The target is a TusA family sulfurtransferase from Pseudomonadota, and the binder is a 114-residue nanobody.

Target sequence: MPEEKIVDARDTFCPGPLMELISFMKRAEIGDQLELLSTDEGSANDVPEWISKVGHELVSNEKIDDVWHIKVRKAK

Starting nanobody: QVQLVESGGGLVQVGGSLRLSCVVSGSVSDLDFVGWYRQAPGKRREMVADIFSGGRIYYAGSVKGRFTISRDNAKKTSYLQMNNVKPEDTGVYYCRLIDEDIYWGQGTQVTVSS

This is the structural model for those sequences.
């Protein structure tokens, strides 16, 4: 069963949100979904770039009430 | 299998300059997320300079205007040019790369003498 988890990195700055996501990704199983919450504007570009580079899946990337909600799925 | 090796540290006089190098070996695609951190005795490791997507560069306020981060993708090497150094710049300088995982070097000591 794929799991879904929230990685709350609000009130941190680059590279904190991306690094926190990577740490959770390492512990996740293939198929798991992670949702990063970030108030750092750079995350909206850094996370998709890293996801594409490694070969994970970008599920969605939305800004809601000044918080970036970036959903990714571990693919490897 | 990814290794980061810092070099170029040493003793430097206040107001002087020093260039640190971080050579990356192993299976890496690029240095798009490379940075430099430092740790002074009794203090936490802090960001000095960092490169992110699109070539965005961040500097800590304490080093802005004095330090310059750069990279050479062909040589898989990042540089930190340290100019007009101050006693507060003393510490161990670490290279950090984000690729599949987060990789850290072993560090190189920089000591600023008056």
């Amino acid at each position: 069963m794929p799991e879904e988890k929230i990685v709350d990195a609000r009130d941190t700055f680059c590279p904190g949100p991306l690094m926190e996501l990577i740490s959770f990704m390492k512990r996740a199983e293939i198929g798991d979904q992670l949702e990063l919450l970030s108030t750092d504007e750079g995350s909206a570009n850094d996370v998709p770039e890293w996801i594409s580079k490694v070969g994970h899946e970008l599920v969605s990337n939305e800004k809601i009430d000044d918080v970036w909600h970036i959903k990714v799925r571990k693919a490897k | 299998q990814v290794q980061l090796v810092e070099s170029g540290g040493g003793l430097v006089q206040v107001g002087g300059s020093l260039r640190l190098s971080c050579v990356v070996s192993g299976s890496v695609s690029d240095l798009d997320f490379v940075g430099w951190y430092r740790q002074a005795p009794g203090k936490r490791r802090e960001m000095v300079a960092d490169i992110f997507s699109g070539g965005r560069i961040y500097y800590a306020g304490s080093v802005k205007g004095r330090f310059t981060i750069s990279r050479d993708n062909a040589k898989k090497t990042s540089y930190l040019q340290m100019n007009n150094v101050k006693p507060e710049d003393t510490g161990v300088y670490y290279c950090r790369l984000i690729d599949e995982d987060i990789y850290w070097g072993q560090g190189t000591q920089v000591t600023v003498s008056s």

The site is mostly helical. The target offers a nonpolar patch (Cys14, Pro15, Leu18, Met19, Ile22), bordered by Lys26 and by a helix bearing Asp46, Glu49, Trp50 and Lys53. Numbering is sequential along each chain and follows no antibody scheme. All structures and outcomes here are computed, not measured. Each design makes replacements in the current lead, initially the starting nanobody.

With Arg56→Val + Asp99→Glu + Glu100→Leu, predicted binding comes out much weaker than for the current lead. In CDR2, Val56 loses arginine's salt bridge to target Asp46. In CDR3, Glu99 keeps the bonds to target Trp50 and Lys53, and Leu100 settles against target Val54, so the missing bridge is the likeliest cost.

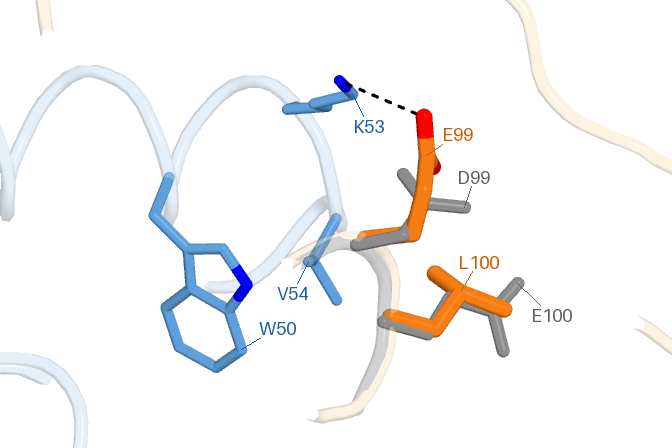
Asp99→Glu + Glu100→Leu, with old side chains gray, new ones orange, and target Trp50, Lys53 and Val54 blue. Dashes in these pictures mark polar contacts in a single prediction; a bond that most other predictions lack is treated as absent in the text.

Swapped into the current lead, Asp50→Tyr + Asp99→Tyr impairs modelled binding. Tyr50 in CDR2 makes fuller contact with target Pro15. Tyr99 keeps the backbone hydrogen bond to target Trp50 but has no charge to pair with Lys53. Either replacement could be responsible.

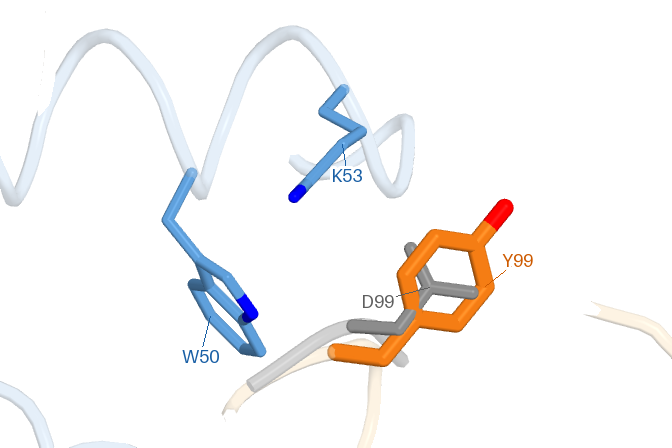
Asp99→Tyr beside target Trp50 and Lys53.

The Phe33→Met + Arg56→Asn + Glu100→Val variant is predicted to be a weaker binder. Met33 in CDR1 preserves the ring's contacts and adds target Trp50, while position 100 stays peripheral. Neutral Asn56 gives up the bridge to target Asp46, again a plausible cause.

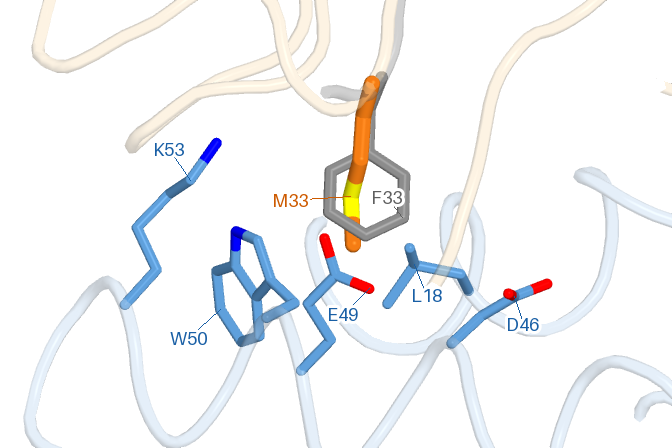
Phe33→Met among target Leu18, Asp46, Glu49 and Trp50.

Asp32→Thr + Gly54→Thr + Asp101→Leu counts as a predicted loss for binding. Thr32 removes a negative charge near target Glu49, and the Thr54 backbone hydrogen-bonds to that glutamate. Leu101 still lies against target Lys26 but forfeits the salt bridge, apparently without compensating contacts of its own.

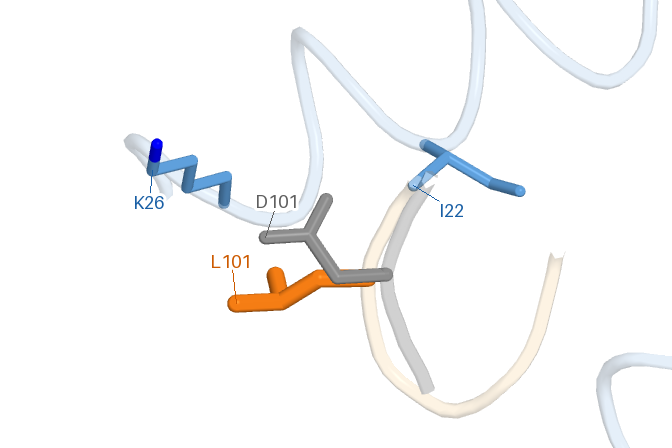
Asp101→Leu beside target Ile22 and Lys26.

After Phe33→Leu + Arg56→Val, computed affinity is lower. Phe33 spans target Leu18, Asp46 and Glu49, whereas the smaller leucine only grazes Leu18. Val56 again drops the bridge to target Asp46, so both may contribute.

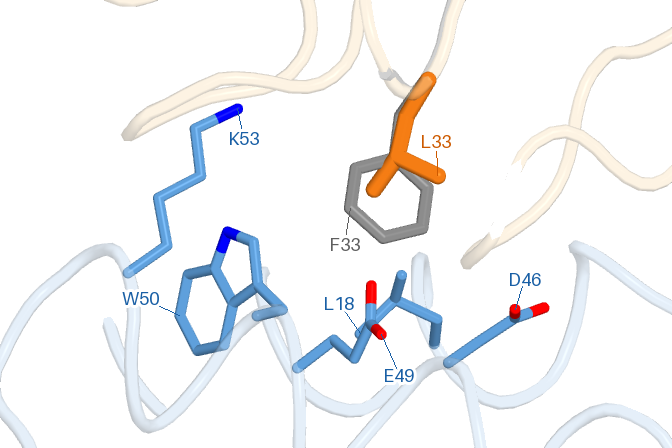
Phe33→Leu among target Leu18, Asp46 and Glu49.

Carrying Ser53→Gly + Tyr58→Glu + Ile98→Phe, the binder is predicted to outperform the current lead. Gly53 sheds serine's hydrogen bonds to target Asp46, and Glu58 largely leaves target Cys14. Phe98, however, extends the contact with target Leu18 and Met19 to Pro15 and Ile22, and its backbone bonds to target Lys53. Broader packing or a more flexible CDR2 could explain the gain. All three replacements are carried forward.

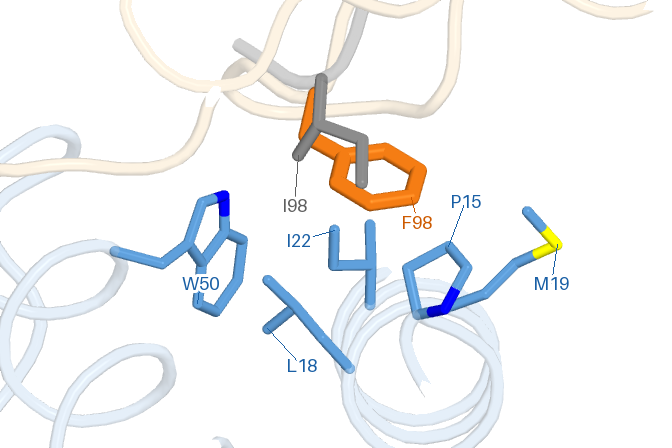
Ile98→Phe among target Pro15, Leu18, Met19 and Ile22.

With Gly54→Arg + Asp99→Val + Ile102→Val, predicted binding comes out about equal to the current lead, which stays. Arg54 gains a salt bridge to target Glu49, Val99 loses one to target Lys53, and the shorter Val102 releases target Met19. These effects may cancel.

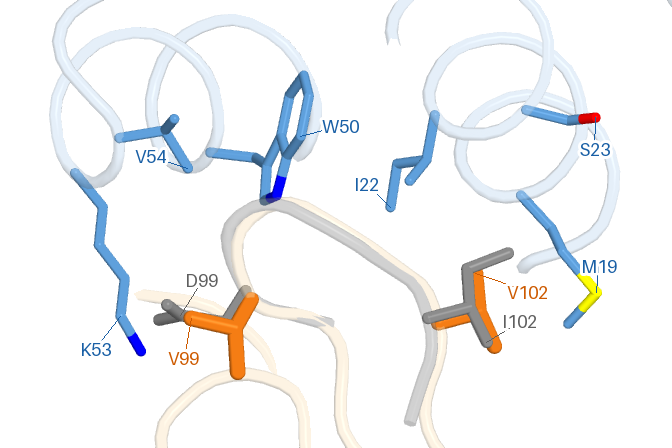
Asp99→Val + Ile102→Val with target Met19, Ile22, Trp50 and Lys53.

Introduced into the current lead, Arg56→Gly + Asp99→Glu + Ile102→Phe severely impairs modelled binding. Glu99 and Phe102 keep their predecessors' partners, but Gly56 has no side chain to reach target Asp46. The evidence again points to the lost arginine.

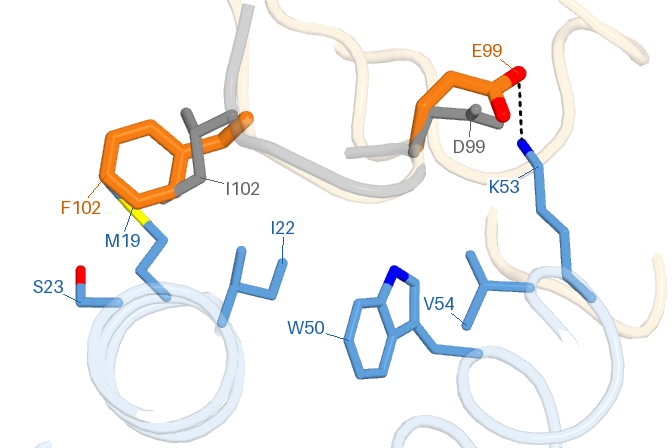
Asp99→Glu + Ile102→Phe with target Met19, Ile22, Trp50 and Lys53.

The Asp50→Glu + Gly53→Lys + Gly54→Ser variant is predicted to be a far weaker binder. In the current lead, these CDR2 positions only skim target Pro15 and Glu49. The variant cannot be placed reliably on the target, so contacts offer no explanation.

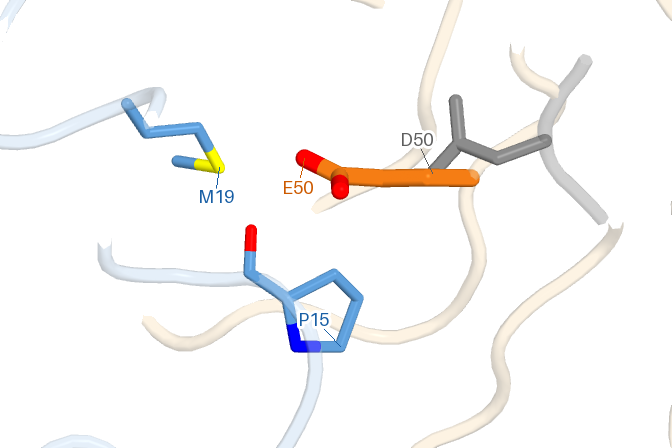
Asp50→Glu with target Pro15 and Met19.

Ser29→Leu + Phe52→Leu + Phe98→Ile counts as a predicted win for binding. Leu29 in CDR1 rests against target Lys53, where serine makes no lasting contact. Leu52 keeps target Cys14 and Pro15 but leaves Asp46, which now bonds to the binder's Gly53 backbone. These gains may outweigh Ile98 losing target Ile22. This design becomes the current lead.

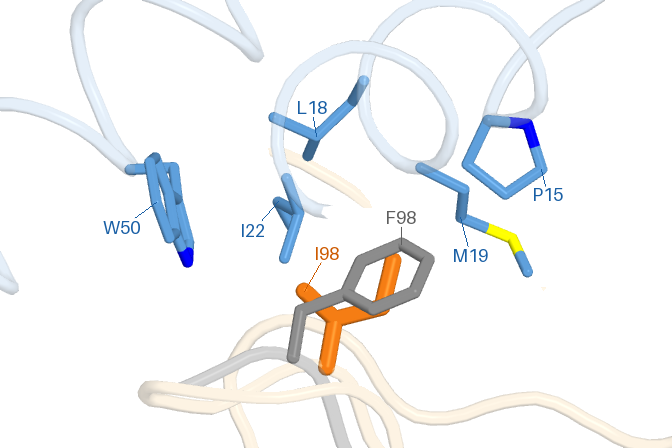
Phe98→Ile among target Pro15, Leu18, Met19 and Ile22.

After Ile98→Phe + Asp99→Glu, computed affinity is about the same, and neither is kept. Phe98 regains target Ile22, while binder Asp50 and Leu52 lose target Pro15. Glu99 bonds just as aspartate does. Position 98 therefore seems to accept either hydrophobic residue.

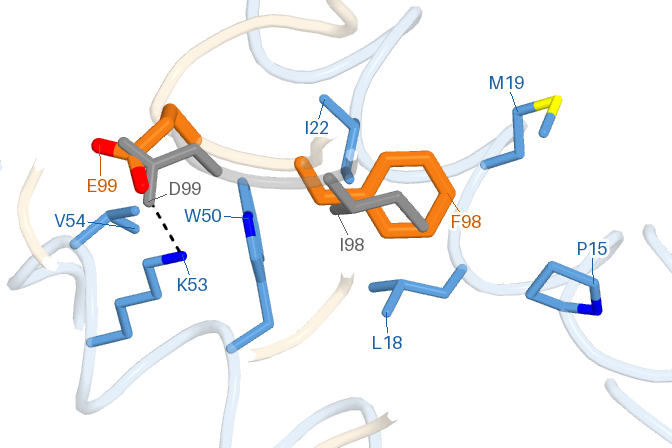
Ile98→Phe + Asp99→Glu with target Pro15, Ile22, Trp50 and Lys53.

Carrying Leu29→Phe + Leu52→Trp + Gly53→Arg, the binder is predicted to fall far short of the current lead. Both aromatic residues retain the leucines' partners. Arg53 trades glycine's backbone bond to target Asp46 for a salt bridge to Glu49, suggesting that loop fit matters more here than charge pairing.

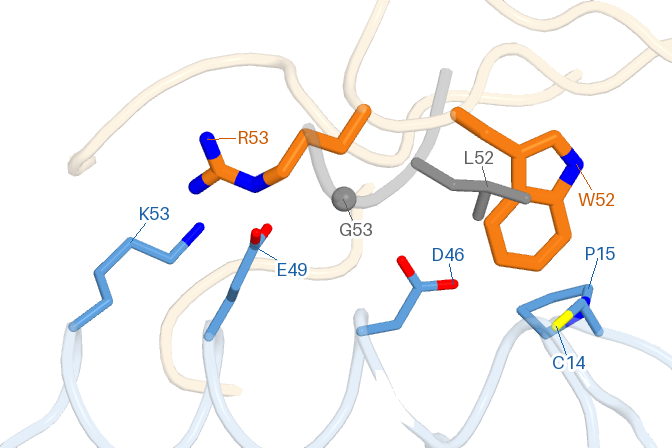
Leu52→Trp + Gly53→Arg with target Cys14, Pro15, Asp46 and Glu49.

With Leu29→Ser + Asp30→Ser + Ile102→Val, predicted binding comes out roughly unchanged, and the current lead stands. At target Lys53, Ser29 loses most of its contact and Ser30 substitutes a hydrogen bond for a salt bridge. Val102 still meets target Met19 and Ile22. The charge at binder position 30 appears dispensable.

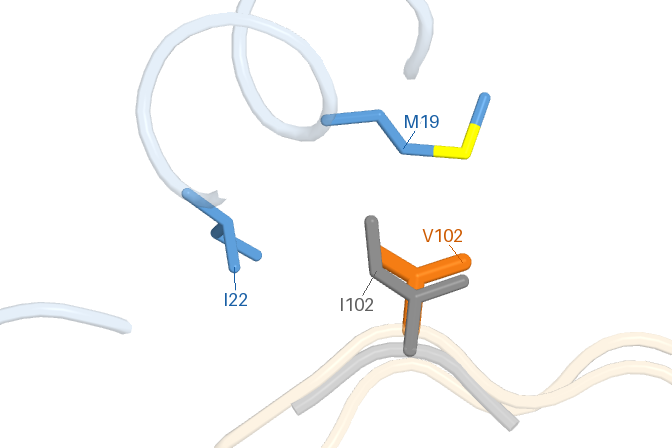
Ile102→Val beside target Met19 and Ile22.

Swapped into the current lead, Asp30→Ser + Asp101→Trp boosts modelled binding. Ser30 again hydrogen-bonds to target Lys53. Trp101 gives up the salt bridge to target Lys26 but lies across Ile22, Met25 and Lys26, whose hydrocarbon portions suit a broad ring. Tryptophan is the likelier contributor, though it is not tested alone. Both replacements are carried forward.

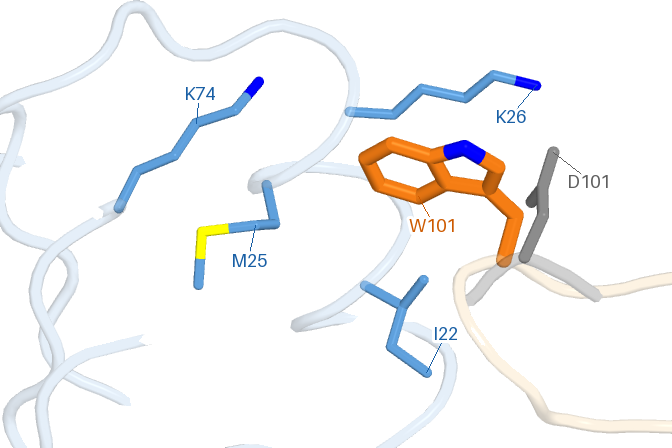
Asp101→Trp among target Ile22, Met25, Lys26 and Lys74.

The Leu29→Phe + Ser30→Leu + Phe33→Trp variant is predicted to be a weaker binder. Trp33 adds contact with target Trp50 and a hydrogen bond to Asp46. Yet Phe29 leaves target Lys53, and binder positions 30 and 98 lose their hydrogen bonds to it. The added bulk may shift neighbouring loops.

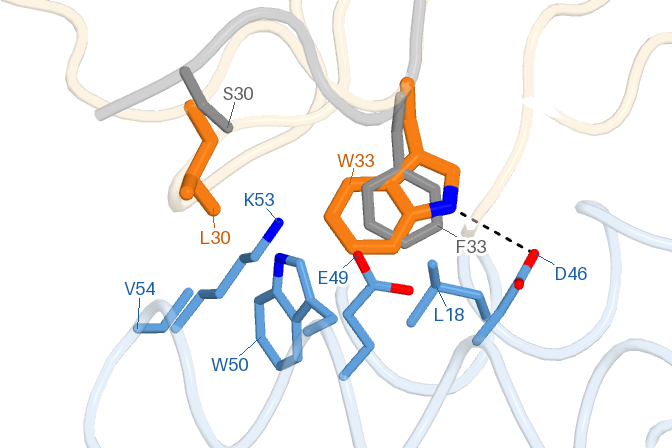
Ser30→Leu + Phe33→Trp with target Asp46, Trp50 and Lys53.

Asp32→Val + Gly53→Asn + Ile102→Val counts as a large predicted loss. Val32 removes the like charge near target Glu49, Asn53 adds contacts with target Asn45, Asp46 and Glu49, and Val102 keeps its partners. These changes explain little, although the binder's Gly54 loses its backbone bond to target Glu49, perhaps because CDR2 is distorted.

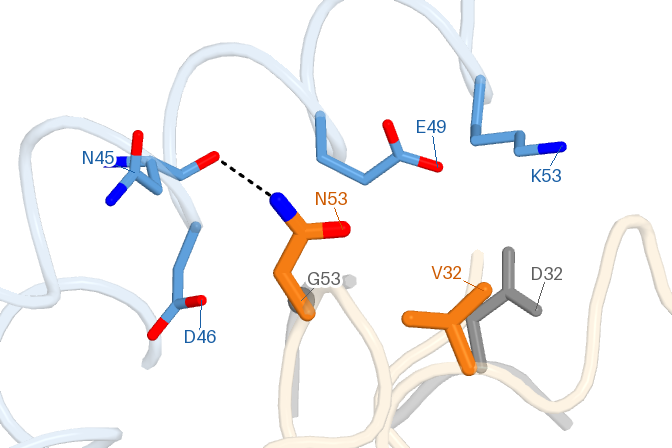
Asp32→Val + Gly53→Asn with target Asn45, Asp46 and Glu49.

After Asp32→Gln + Ile98→Tyr, computed affinity is much lower. Gln32 hydrogen-bonds to target Glu49, and Tyr98 reaches target Ile22. Meanwhile Trp101 loses that isoleucine, and binder Asp50 and Leu52 lose target Pro15. Tyrosine may crowd its neighbours or bring a hydroxyl into nonpolar surroundings.

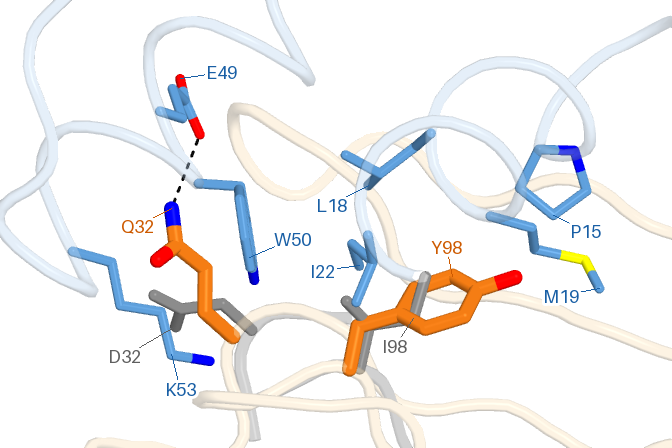
Asp32→Gln + Ile98→Tyr with target Pro15, Ile22, Glu49 and Lys53.

The best design overall carries Ser29→Leu + Asp30→Ser + Phe52→Leu + Ser53→Gly + Tyr58→Glu + Asp101→Trp. Its interface is modelled with confidence, and it is predicted to bind far better than the starting nanobody.

Final sequence: QVQLVESGGGLVQVGGSLRLSCVVSGSVLSLDFVGWYRQAPGKRREMVADILGGGRIEYAGSVKGRFTISRDNAKKTSYLQMNNVKPEDTGVYYCRLIDEWIYWGQGTQVTVSS

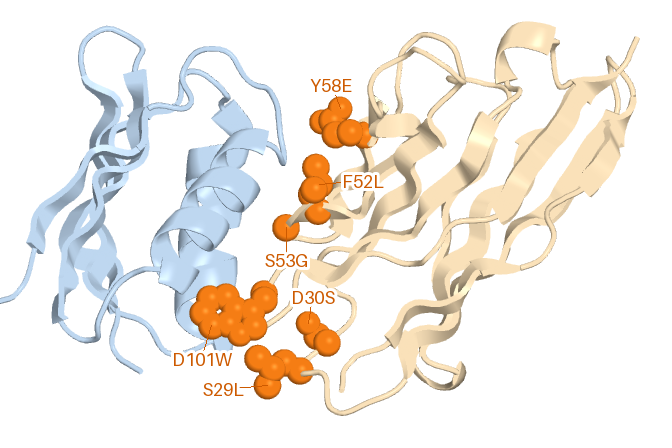
The final complex, with the target pale blue, the binder pale orange, and side chains that differ from the start as orange spheres.

The predictions favor a binder that covers the target's nonpolar patch with hydrophobic side chains: Phe33, Leu52, isoleucine or phenylalanine at 98, Trp101 and Ile102. Along the charged helix, they favor Arg56 paired with target Asp46, and glycines at 53 and 54 whose backbones bond to target Asp46 and Glu49. Binder Leu29, Ser30 and an acidic residue at 99 engage target Lys53, though these positions seem more tolerant.

Designs that remove Arg56, replace Phe33 or Asp32, enlarge Gly53 or put tyrosine at 98 all have weaker predicted binding, although each of these replacements comes with others. In these models, an extra contact is often a poor bargain when it disturbs the contacts around it.